The target was the bifunctional (p)ppGpp synthetase/guanosine-3',5'-bis(diphosphate) 3'-pyrophosphohydrolase from Actinomycetota, possibly a single domain of it.

Target sequence: MVSEDDLLARADEIAAREHHGQVDKSGAPYIDLLRRVAQRVAEHGGSVEQQAAALLHDVPDDSATTLDDLRAEGMPDTVVDLVAALTKVEGEGYDQAVSRAAADPLARLIKRSDLEEKSDPERLGRLSGPTRQHLETKYRRAFRVLEQAEEEVPV

Starting minibinder: MEKISLDELFEIFRINARIFDKEEYEILLELVEEQAKYSEQREEYERLIEKIKRKIRDLETGDWDI

Here is the predicted structure of the unmutated complex.
């Protein structure tokens, strides 16, 4: 029997293990960013499954752990499917991946929360001018994709 | 010469996933590909190779993130 608190605790445990020792280019522990994303998902009314997926969404790209491994470690199909929706597929560029996530209202909420945390002005302000400008341009485009998807497929 | 284990190669990838630049990933890729030639764990080596190649592609195309 798995409670909502047990699901989140287990997802956090997996994410903390897989991102242990990882820092972003500002030197901040990456798990701290993921926990902020999950908290923002909750603040936006996201389900416990969406919060768990937020914690885990970079695991497939940043570690040895596969989607099948997440399932084997007890993540339900609902969570694993959301992580898959947020993971780029072969041949897909960033804008295409954002578009695909945005077409699913459940994944879209997670992606918006992720972008909001990643684009925090305090966080970006710690980067060099060229790096900051690159990310600002990329994130602005991604937000535009999300806004268009919300107009075409409202919640 | 002693080989770095597949587990250690995955750990190098994991710990550096957010901080390696393109050249650093290319060095890691070359090492992993060389060891893959002689390994019975081909499927796992191929997975790691694919992950490194995706990171390199992201760095080349401006799709990278922090």
């Amino acid at each position: 029997m798995v409670s909502e608190d047990d699901l989140l605790a287990r997802a956090d445990e997996i994410a903390a293990r897989e991102h242990h020792g990882q820092v972003d280019k500002s030197g901040a522990p990456y798990i701290d960013l993921l926990r902020r994303v999950a908290q923002r998902v909750a603040e936006h009314g996201g389900s416990v499954e969406q919060q768990a997926a937020a914690l885990l969404h970079d695991v497939p790209d940043d570690s040895a752990t596969t989607l099948d491994d997440l399932r084997a470690e007890g993540m339900p199909d609902t969570v694993v499917d959301l992580v898959a929706a947020l993971t780029k597929v072969e041949g897909e560029g960033y804008d295409q991946a954002v578009s695909r996530a945005a077409a699913d209202p459940l994944a879209r909420l997670i992606k918006r929360s992720d972008l909001e945390e990643k684009s925090d002005p305090e966080r970006l302000g710690r980067l060099s001018g060229p790096t900051r400008q690159h990310l600002e341009t990329k994130y602005r485009r991604a937000f535009r994709v999300l806004e268009q998807a919300e107009e075409e497929v409202p919640v | 010469m002693e080989k770095i284990s597949l587990d250690e190669l995955f750990e190098i990838f994991r710990i550096n996933a957010r901080i390696f630049d393109k050249e650093e990933y290319e060095i890691l890729l070359e090492l992993v590909e060389e060891q893959a030639k002689y390994s019975e764990q081909r499927e796992e080596y191929e997975r790691l190779i694919e992950k490194i190649k995706r990171k390199i592609r992201d760095l080349e195309t401006g799709d990278w993130d922090i």

Nothing was measured in a lab; every structure and every effect described here came from computer prediction.

Step 1 changed the binder's first helix (F13I, R14A), the following loop (R18P) and the C-terminal tail (G62H). F13 had rested on target D62, R14 had hydrogen-bonded to the backbone of target E18 and H20, and R18 had formed salt bridges with target D58 and D62. The backbone of G62 had bonded to target H134. The variant scored far below the starting design, with no reliable binding position. Losing both arginines plausibly removed important polar anchors, though four simultaneous changes left the cause open.

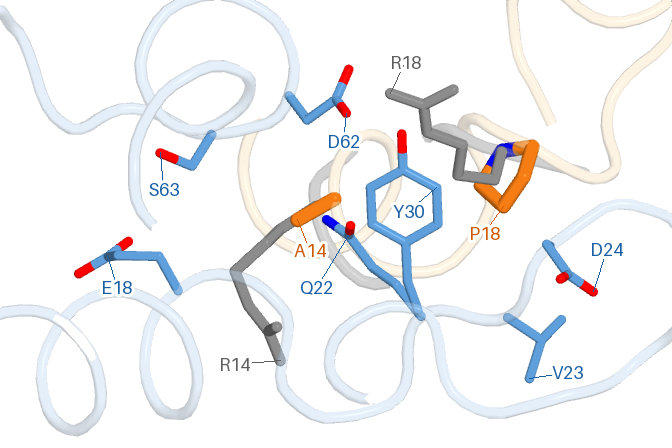
R18P and R14A near target E18, Y30 and D62, with old side chains in gray, new ones in orange and target residues in blue. Here and below, any dashes link polar atoms that lie close in one sampled model; some don't hold up in repeat predictions, and the text doesn't count them.

Step 2 returned to the starting sequence, still the working design, with F13I, R14Y, A17E and R18K. Like F13, loop residue A17 had lain against target D62. Predicted affinity was much lower, and the complex could not be modelled with confidence. Lysine kept R18's charge but lacked arginine's broad hydrogen-bonding head, while E17 may have been repelled by the target's aspartate.

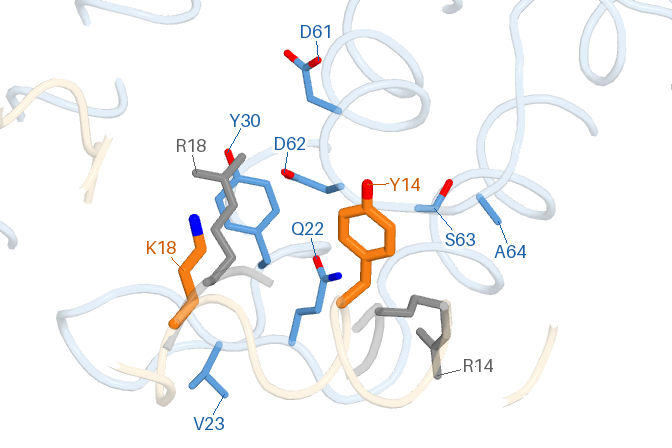
R14Y and R18K beside target Q22, Y30 and D62.

Step 3 paired K51R, in the third helix, with D63L in the tail. K51 had bonded to the backbone of target P60 and S63, and D63 had made a salt bridge with target K88 and touched Y94. The pair was predicted to bind worse. R51 kept the backbone bonds but lost its packing on target S63 and A64. L63 still touched target Y94 but gave up its hydrogen bond there and the salt bridge, a possible cost of replacing an acid with hydrocarbon.

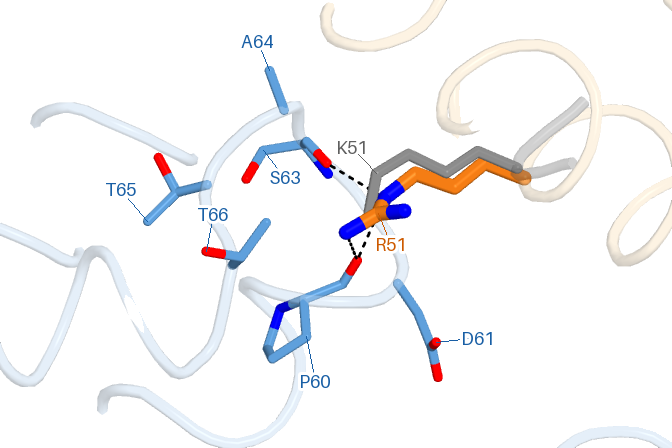
K51R next to target P60, S63 and A64.

Step 4 combined F13V, R14P, R18M and D63Q, altering the residues that met target D62, H20, D58 and K88, respectively. This design was expected to be a far weaker binder, and it found no dependable placement. Three charged side chains had become neutral, and proline, which lacks a backbone NH, may also have distorted the first helix.

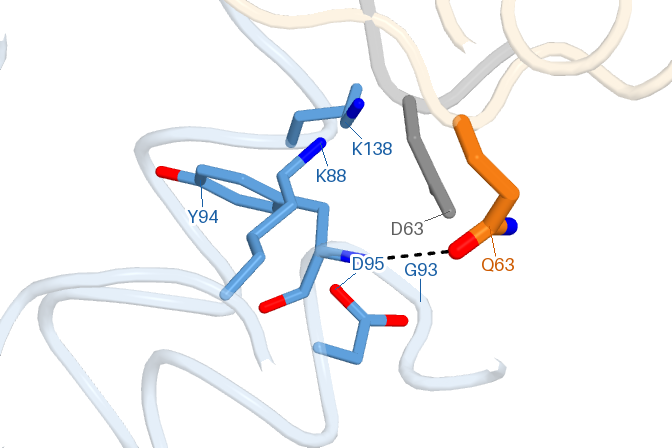
D63Q among target K88, Y94 and K138.

In step 5 came R18G, K55W, G62S and D63E. Both R18 and K55, on the third helix, had formed salt bridges with target D62, while the two tail residues had reached target H134 and K88. The result scored far below the working design, its binding position uncertain. A likely contributor was that the target's D62 lost both of its positive partners.

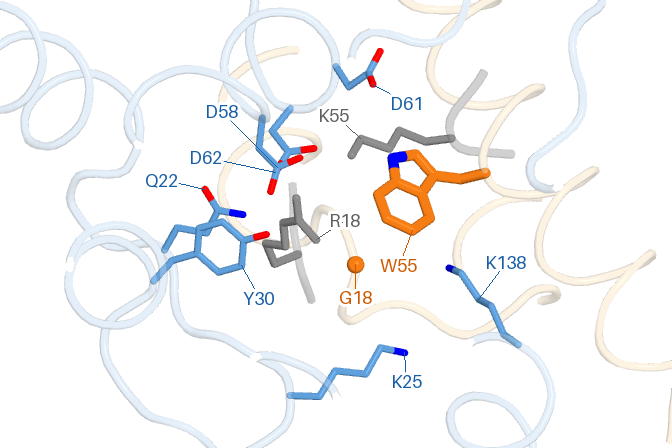
R18G and K55W around target Y30, D58 and D62.

Step 6 tried F10M, I15R, A17M and G62A. F10 and I15, in the first helix, had leaned on target A64 and G21; A17 had touched target D62, and G62 had bonded to target H134. Predicted affinity fell sharply. R15 only grazed target G21 and binder F13 left target D62, but the other substituted positions held their contacts, and M17 added one with target Q22. These modest shifts did not explain so large a drop.

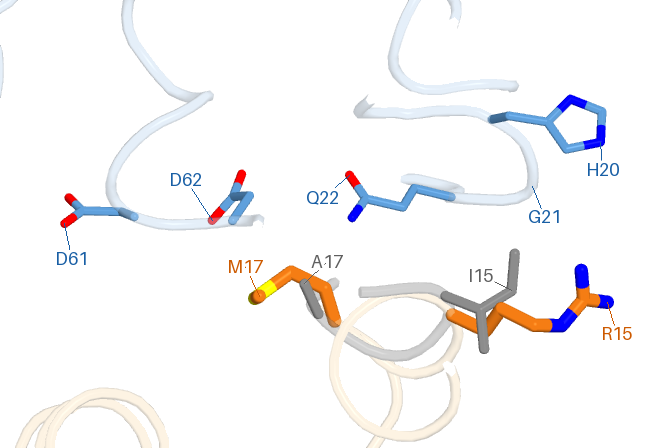
A17M and I15R near target G21, Q22 and D62.

Step 7 introduced R14Y, E50L, K51M and D63P. R14, K51 and D63 had all hydrogen-bonded to the target's backbone, whereas E50, in the third helix, had sat near the like-charged target E90. The design was predicted to bind far worse, with no trustworthy arrangement of the two chains. Any relief from repulsion was probably outweighed by the loss of polar contacts at three sites.

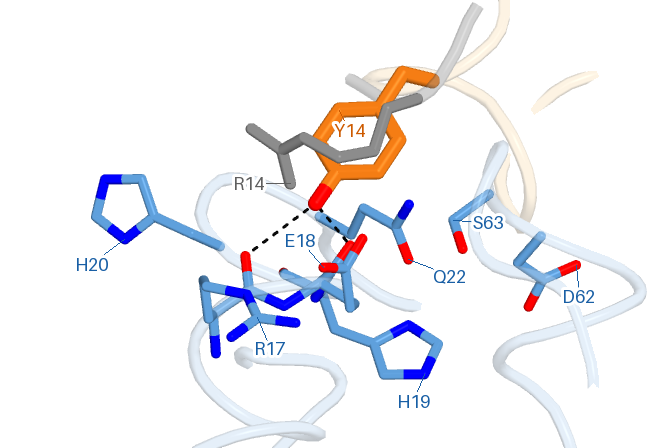
R14Y facing target E18, H20 and Q22.

Step 8 placed two aspartates, I15D and W64D. I15 had touched target G21, and W64, in the tail, had covered target T131, H134 and L135 while hydrogen-bonding to H134. The variant scored far lower and could not be placed reliably. A small, charged side chain seemed a poor substitute for a broad ring on that helical surface, although I15D may have contributed.

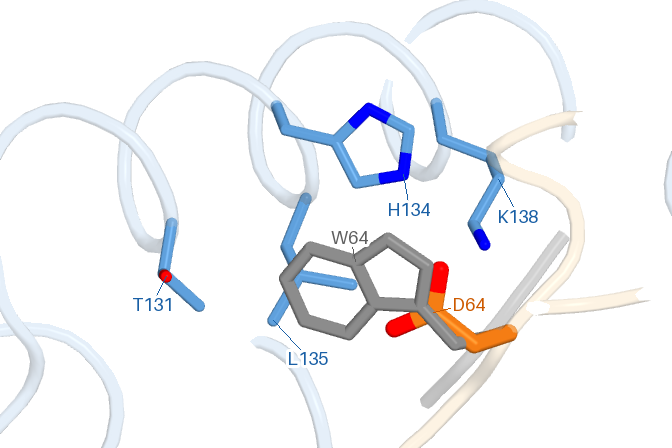
W64D opposite target T131, H134 and L135.

Step 9 made I15H, R18W, D63M and I66E. The first three positions had contacted target G21, the D58/D62 pair and K88, respectively, and the terminal I66 had nestled among target K25, R123, L127 and L135. A much weaker binder was expected, and no convincing complex emerged. Tryptophan and methionine could not supply the salt bridges of R18 and D63, which may have mattered.

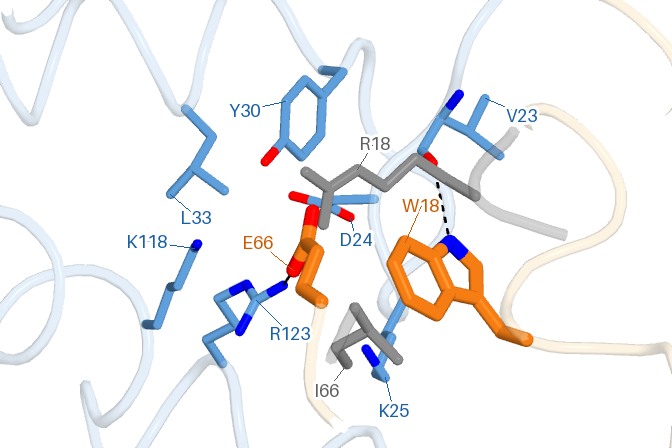
I66E and R18W near target K25, Y30 and R123.

Step 10 joined F10V with R18Y. F10 had packed against target A64, and R18 had bonded to target Y30 as well as the two aspartates. Predicted affinity was lower. V10 kept its contact, and Y18 lay against target Q22, Y30 and D62, hydrogen-bonding to the last. Both salt bridges at that position were gone, as was the one from binder D63 to target K88. Tyrosine apparently fitted the site but could not offset its negative charge.

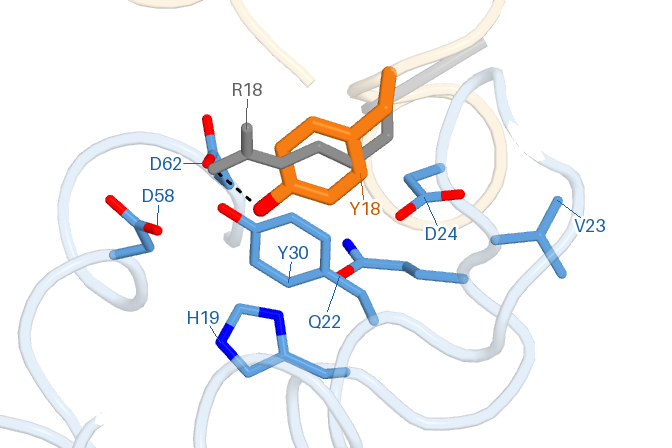
R18Y among target Q22, Y30, D58 and D62.

Step 11 moved a lysine, through A17K and K51L. A17 had touched target D62, and K51 had bonded to the backbone of target P60 and S63. This variant scored below the working design. K17 gained a salt bridge with target D62, while L51 merely rested on target D61. Leucine's side chain cannot donate hydrogen bonds, and the extra bridge may not have made up for those lost.

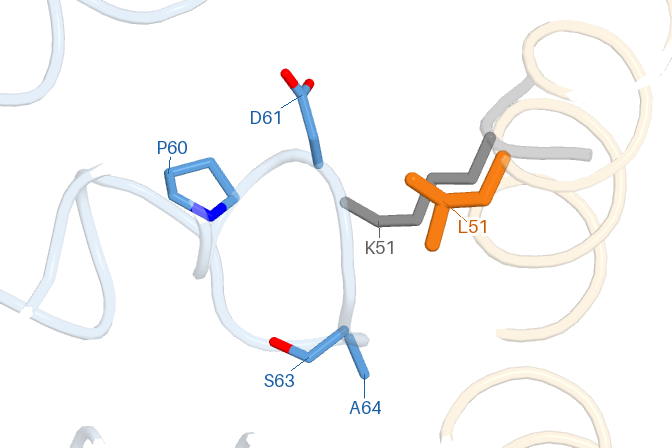
K51L beside target P60, D61 and S63.

Step 12 tested F13M and D58E. F13 had lain on target D62, and the binder's D58, in the third helix, had paired with target K88. The prediction was for far worse binding. E58 preserved its salt bridge, but M13 made no lasting contact, and binder D63 lost its own bridge to target K88. The flat ring may have supported the interface better than a flexible chain, though its effect was not isolated.

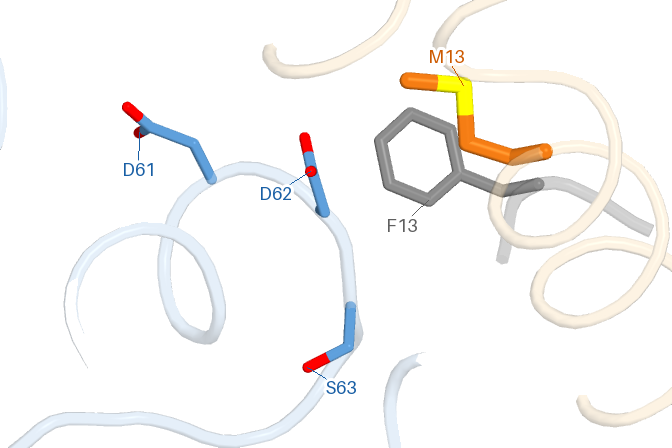
F13M near target D61, D62 and S63.

Step 13 coupled F10E with K51R, at the two positions that had packed on target A64. Predicted affinity was essentially unchanged. E10 scarcely reached that alanine, whereas R51 packed on target S63 and A64 and bonded to the S63 backbone. Unless the effects cancelled, both positions had some latitude, which made D63L the likelier cause in step 3. The working design stayed as it was.

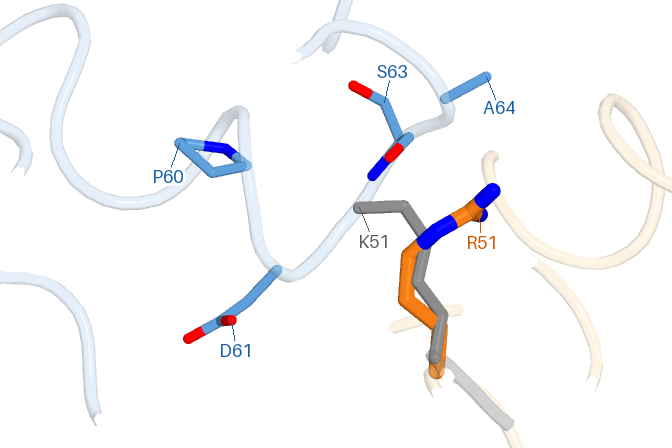
K51R alongside target S63 and A64.

Step 14 used D58S and D63N to neutralize both binder aspartates that had paired with target K88. The design was expected to be a weaker binder. S58 hydrogen-bonded to that lysine, and N63 retained its contacts with target Y94 and K138. Since little changed besides the two salt bridges, the lysine appeared to favor a charged partner over a merely polar one.

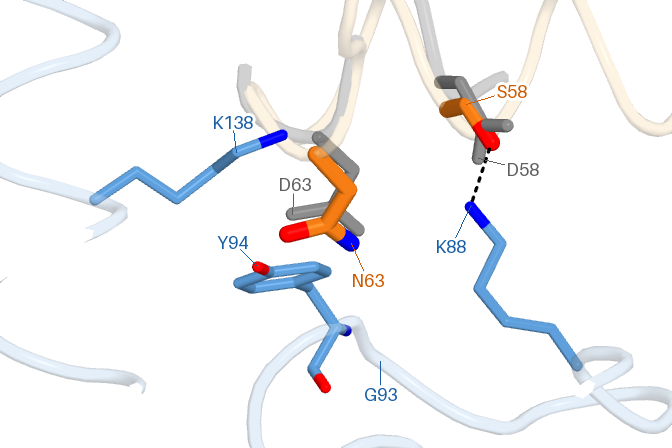
D63N and D58S around target K88 and Y94.

Step 15 brought together R14L and I66E. R14 had bonded to the backbone of target E18 and H20, and I66 had touched target L127 and L135, among others. The pair scored below the working design. L14 kept only its packing on target S63, and binder F13, I15 and A17 lost contacts, suggesting that the arginine had helped seat this region. E66 traded the leucines for a salt bridge with target R123, but also approached the like-charged target D24.

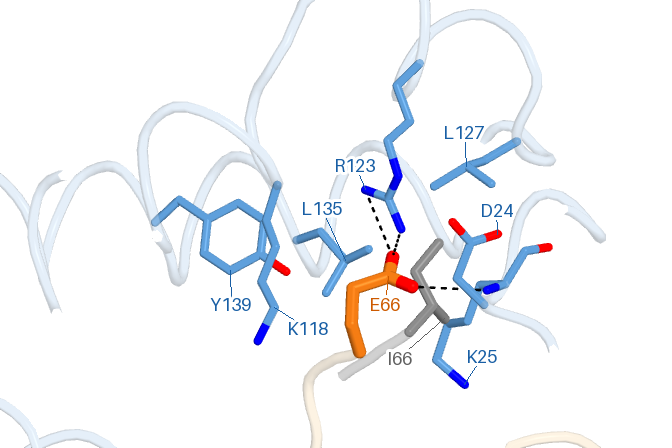
I66E among target D24, K25, R123 and L127.

Step 16 involved E40K, in a loop, and R57W, in the third helix. Neither old residue had made steady contact with the target. Predicted affinity was higher, and the variant became the working design. K40 remained unengaged, but W57 settled on target E92 and G93, and binder R18 and D65 gained backbone hydrogen bonds to target K25. Glycine leaves its backbone exposed to a flat ring, so the tryptophan was a plausible source of the gain, though it was never tested alone.

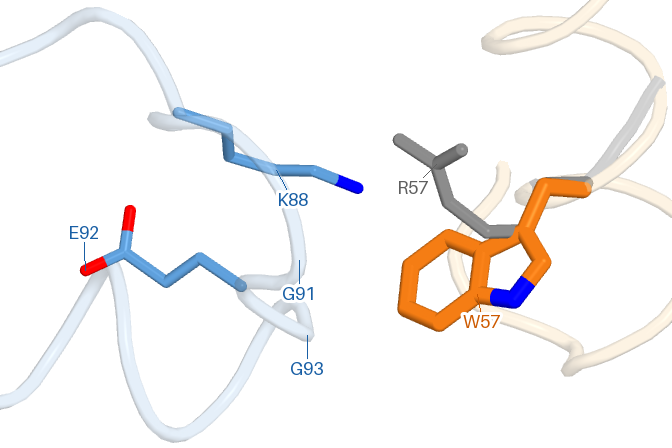
R57W beside target G91, E92 and G93.

Step 17 added K55R, D58E, L59Y and I66A to that design. K55 and D58 had formed salt bridges with target D62 and K88, and neighboring L59 had lacked a steady partner. I66 now packed on target D24, K118, R123, L127 and L135. The combination was predicted to bind better, and all four substitutions were carried forward.

R55 and E58 kept the bridges, R55 also bonded to the backbone of target D61, and Y59 reached target K25 with a hydrogen bond. A66 touched only target K25 and R123. The new polar contacts may have outweighed the lost packing, but no single substitution could be credited. D58E's presence here also pointed toward F13M as the trouble in step 12.

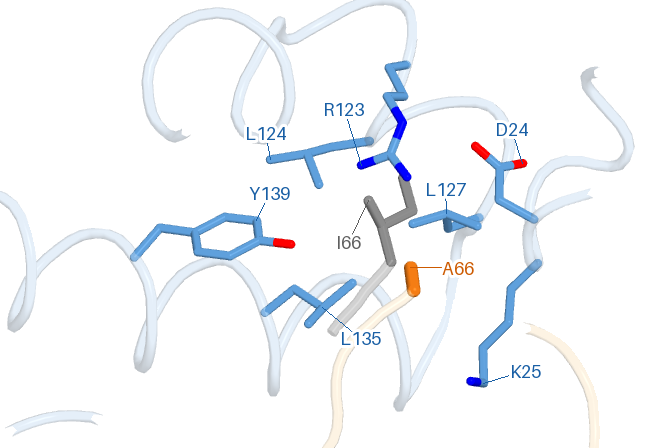
I66A near target K25, R123 and L135.

Step 18 applied F10H and E58F, where F10 had touched target A64 and E58 had paired with target K88. The variant scored far below the working design. H10 kept its contact, while F58 could only pack against the lysine, and nearby binder R54 rearranged, losing its bond to the backbone of target E92. As in step 14, removing the negative charge facing the target's K88 was a likely cause.

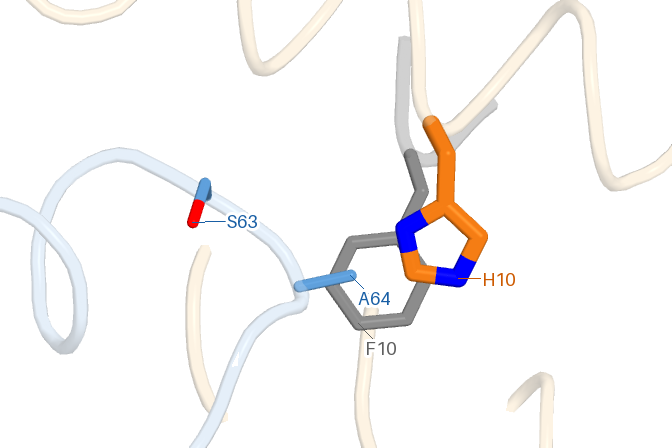
F10H next to target S63 and A64.

Step 19 comprised R18N, F20E, R55N and W57K. The two arginines had formed salt bridges with target D62, loop residue F20 had just brushed target K25, and W57 had covered target E92 and G93. Predicted affinity was far lower, with no credible binding position. Removing two positive charges and adding an acid near the target's aspartates probably hurt, as may the loss of the tryptophan.

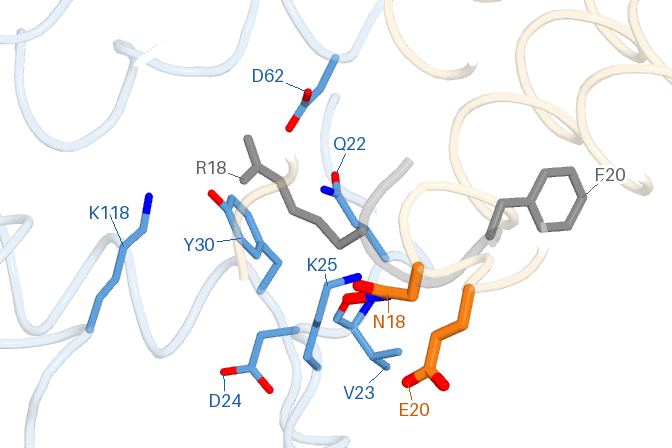
R18N and F20E near target K25, Y30 and D62.

The best design overall was that of step 17, carrying E40K, K55R, R57W, D58E, L59Y and I66A. It scored far above the start, and its interface was predicted with confidence.

Final sequence: MEKISLDELFEIFRINARIFDKEEYEILLELVEEQAKYSKQREEYERLIEKIKRRIWEYETGDWDA

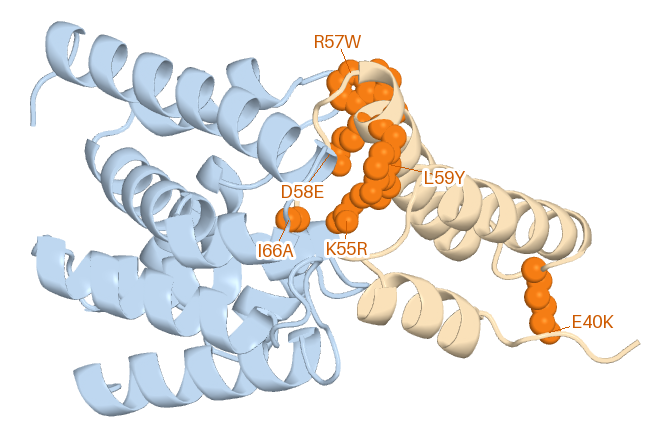
The whole final complex, with the target in pale blue, the binder in pale orange and side chains that differ from the start as orange spheres.

The predictions favored a binder that matched the target's charges site by site: arginine at binder position 18 against target D58 and D62, a positive residue at 55 beside target D62, and an acid at 58 facing target K88. In the tail, the best design kept D63 by target Y94 and D65 against target K118 and K138, though D65 was never varied. Long, basic side chains at binder positions 14 and 51 suited the exposed backbone around target H20 and S63.

The favored design also held aromatic rings at binder positions 13, 57 and 64, lying on target D62, G93 and H134, respectively, and a tyrosine at 59 bonded to target K25. Position 10 seemed able to give up its ring, and 66 could be small. Because substitutions always came in groups, these preferences remained inferences. The predictions argued most consistently against replacing R14 or R18, removing the acids near target K88, and giving up the rings of F13 or W64.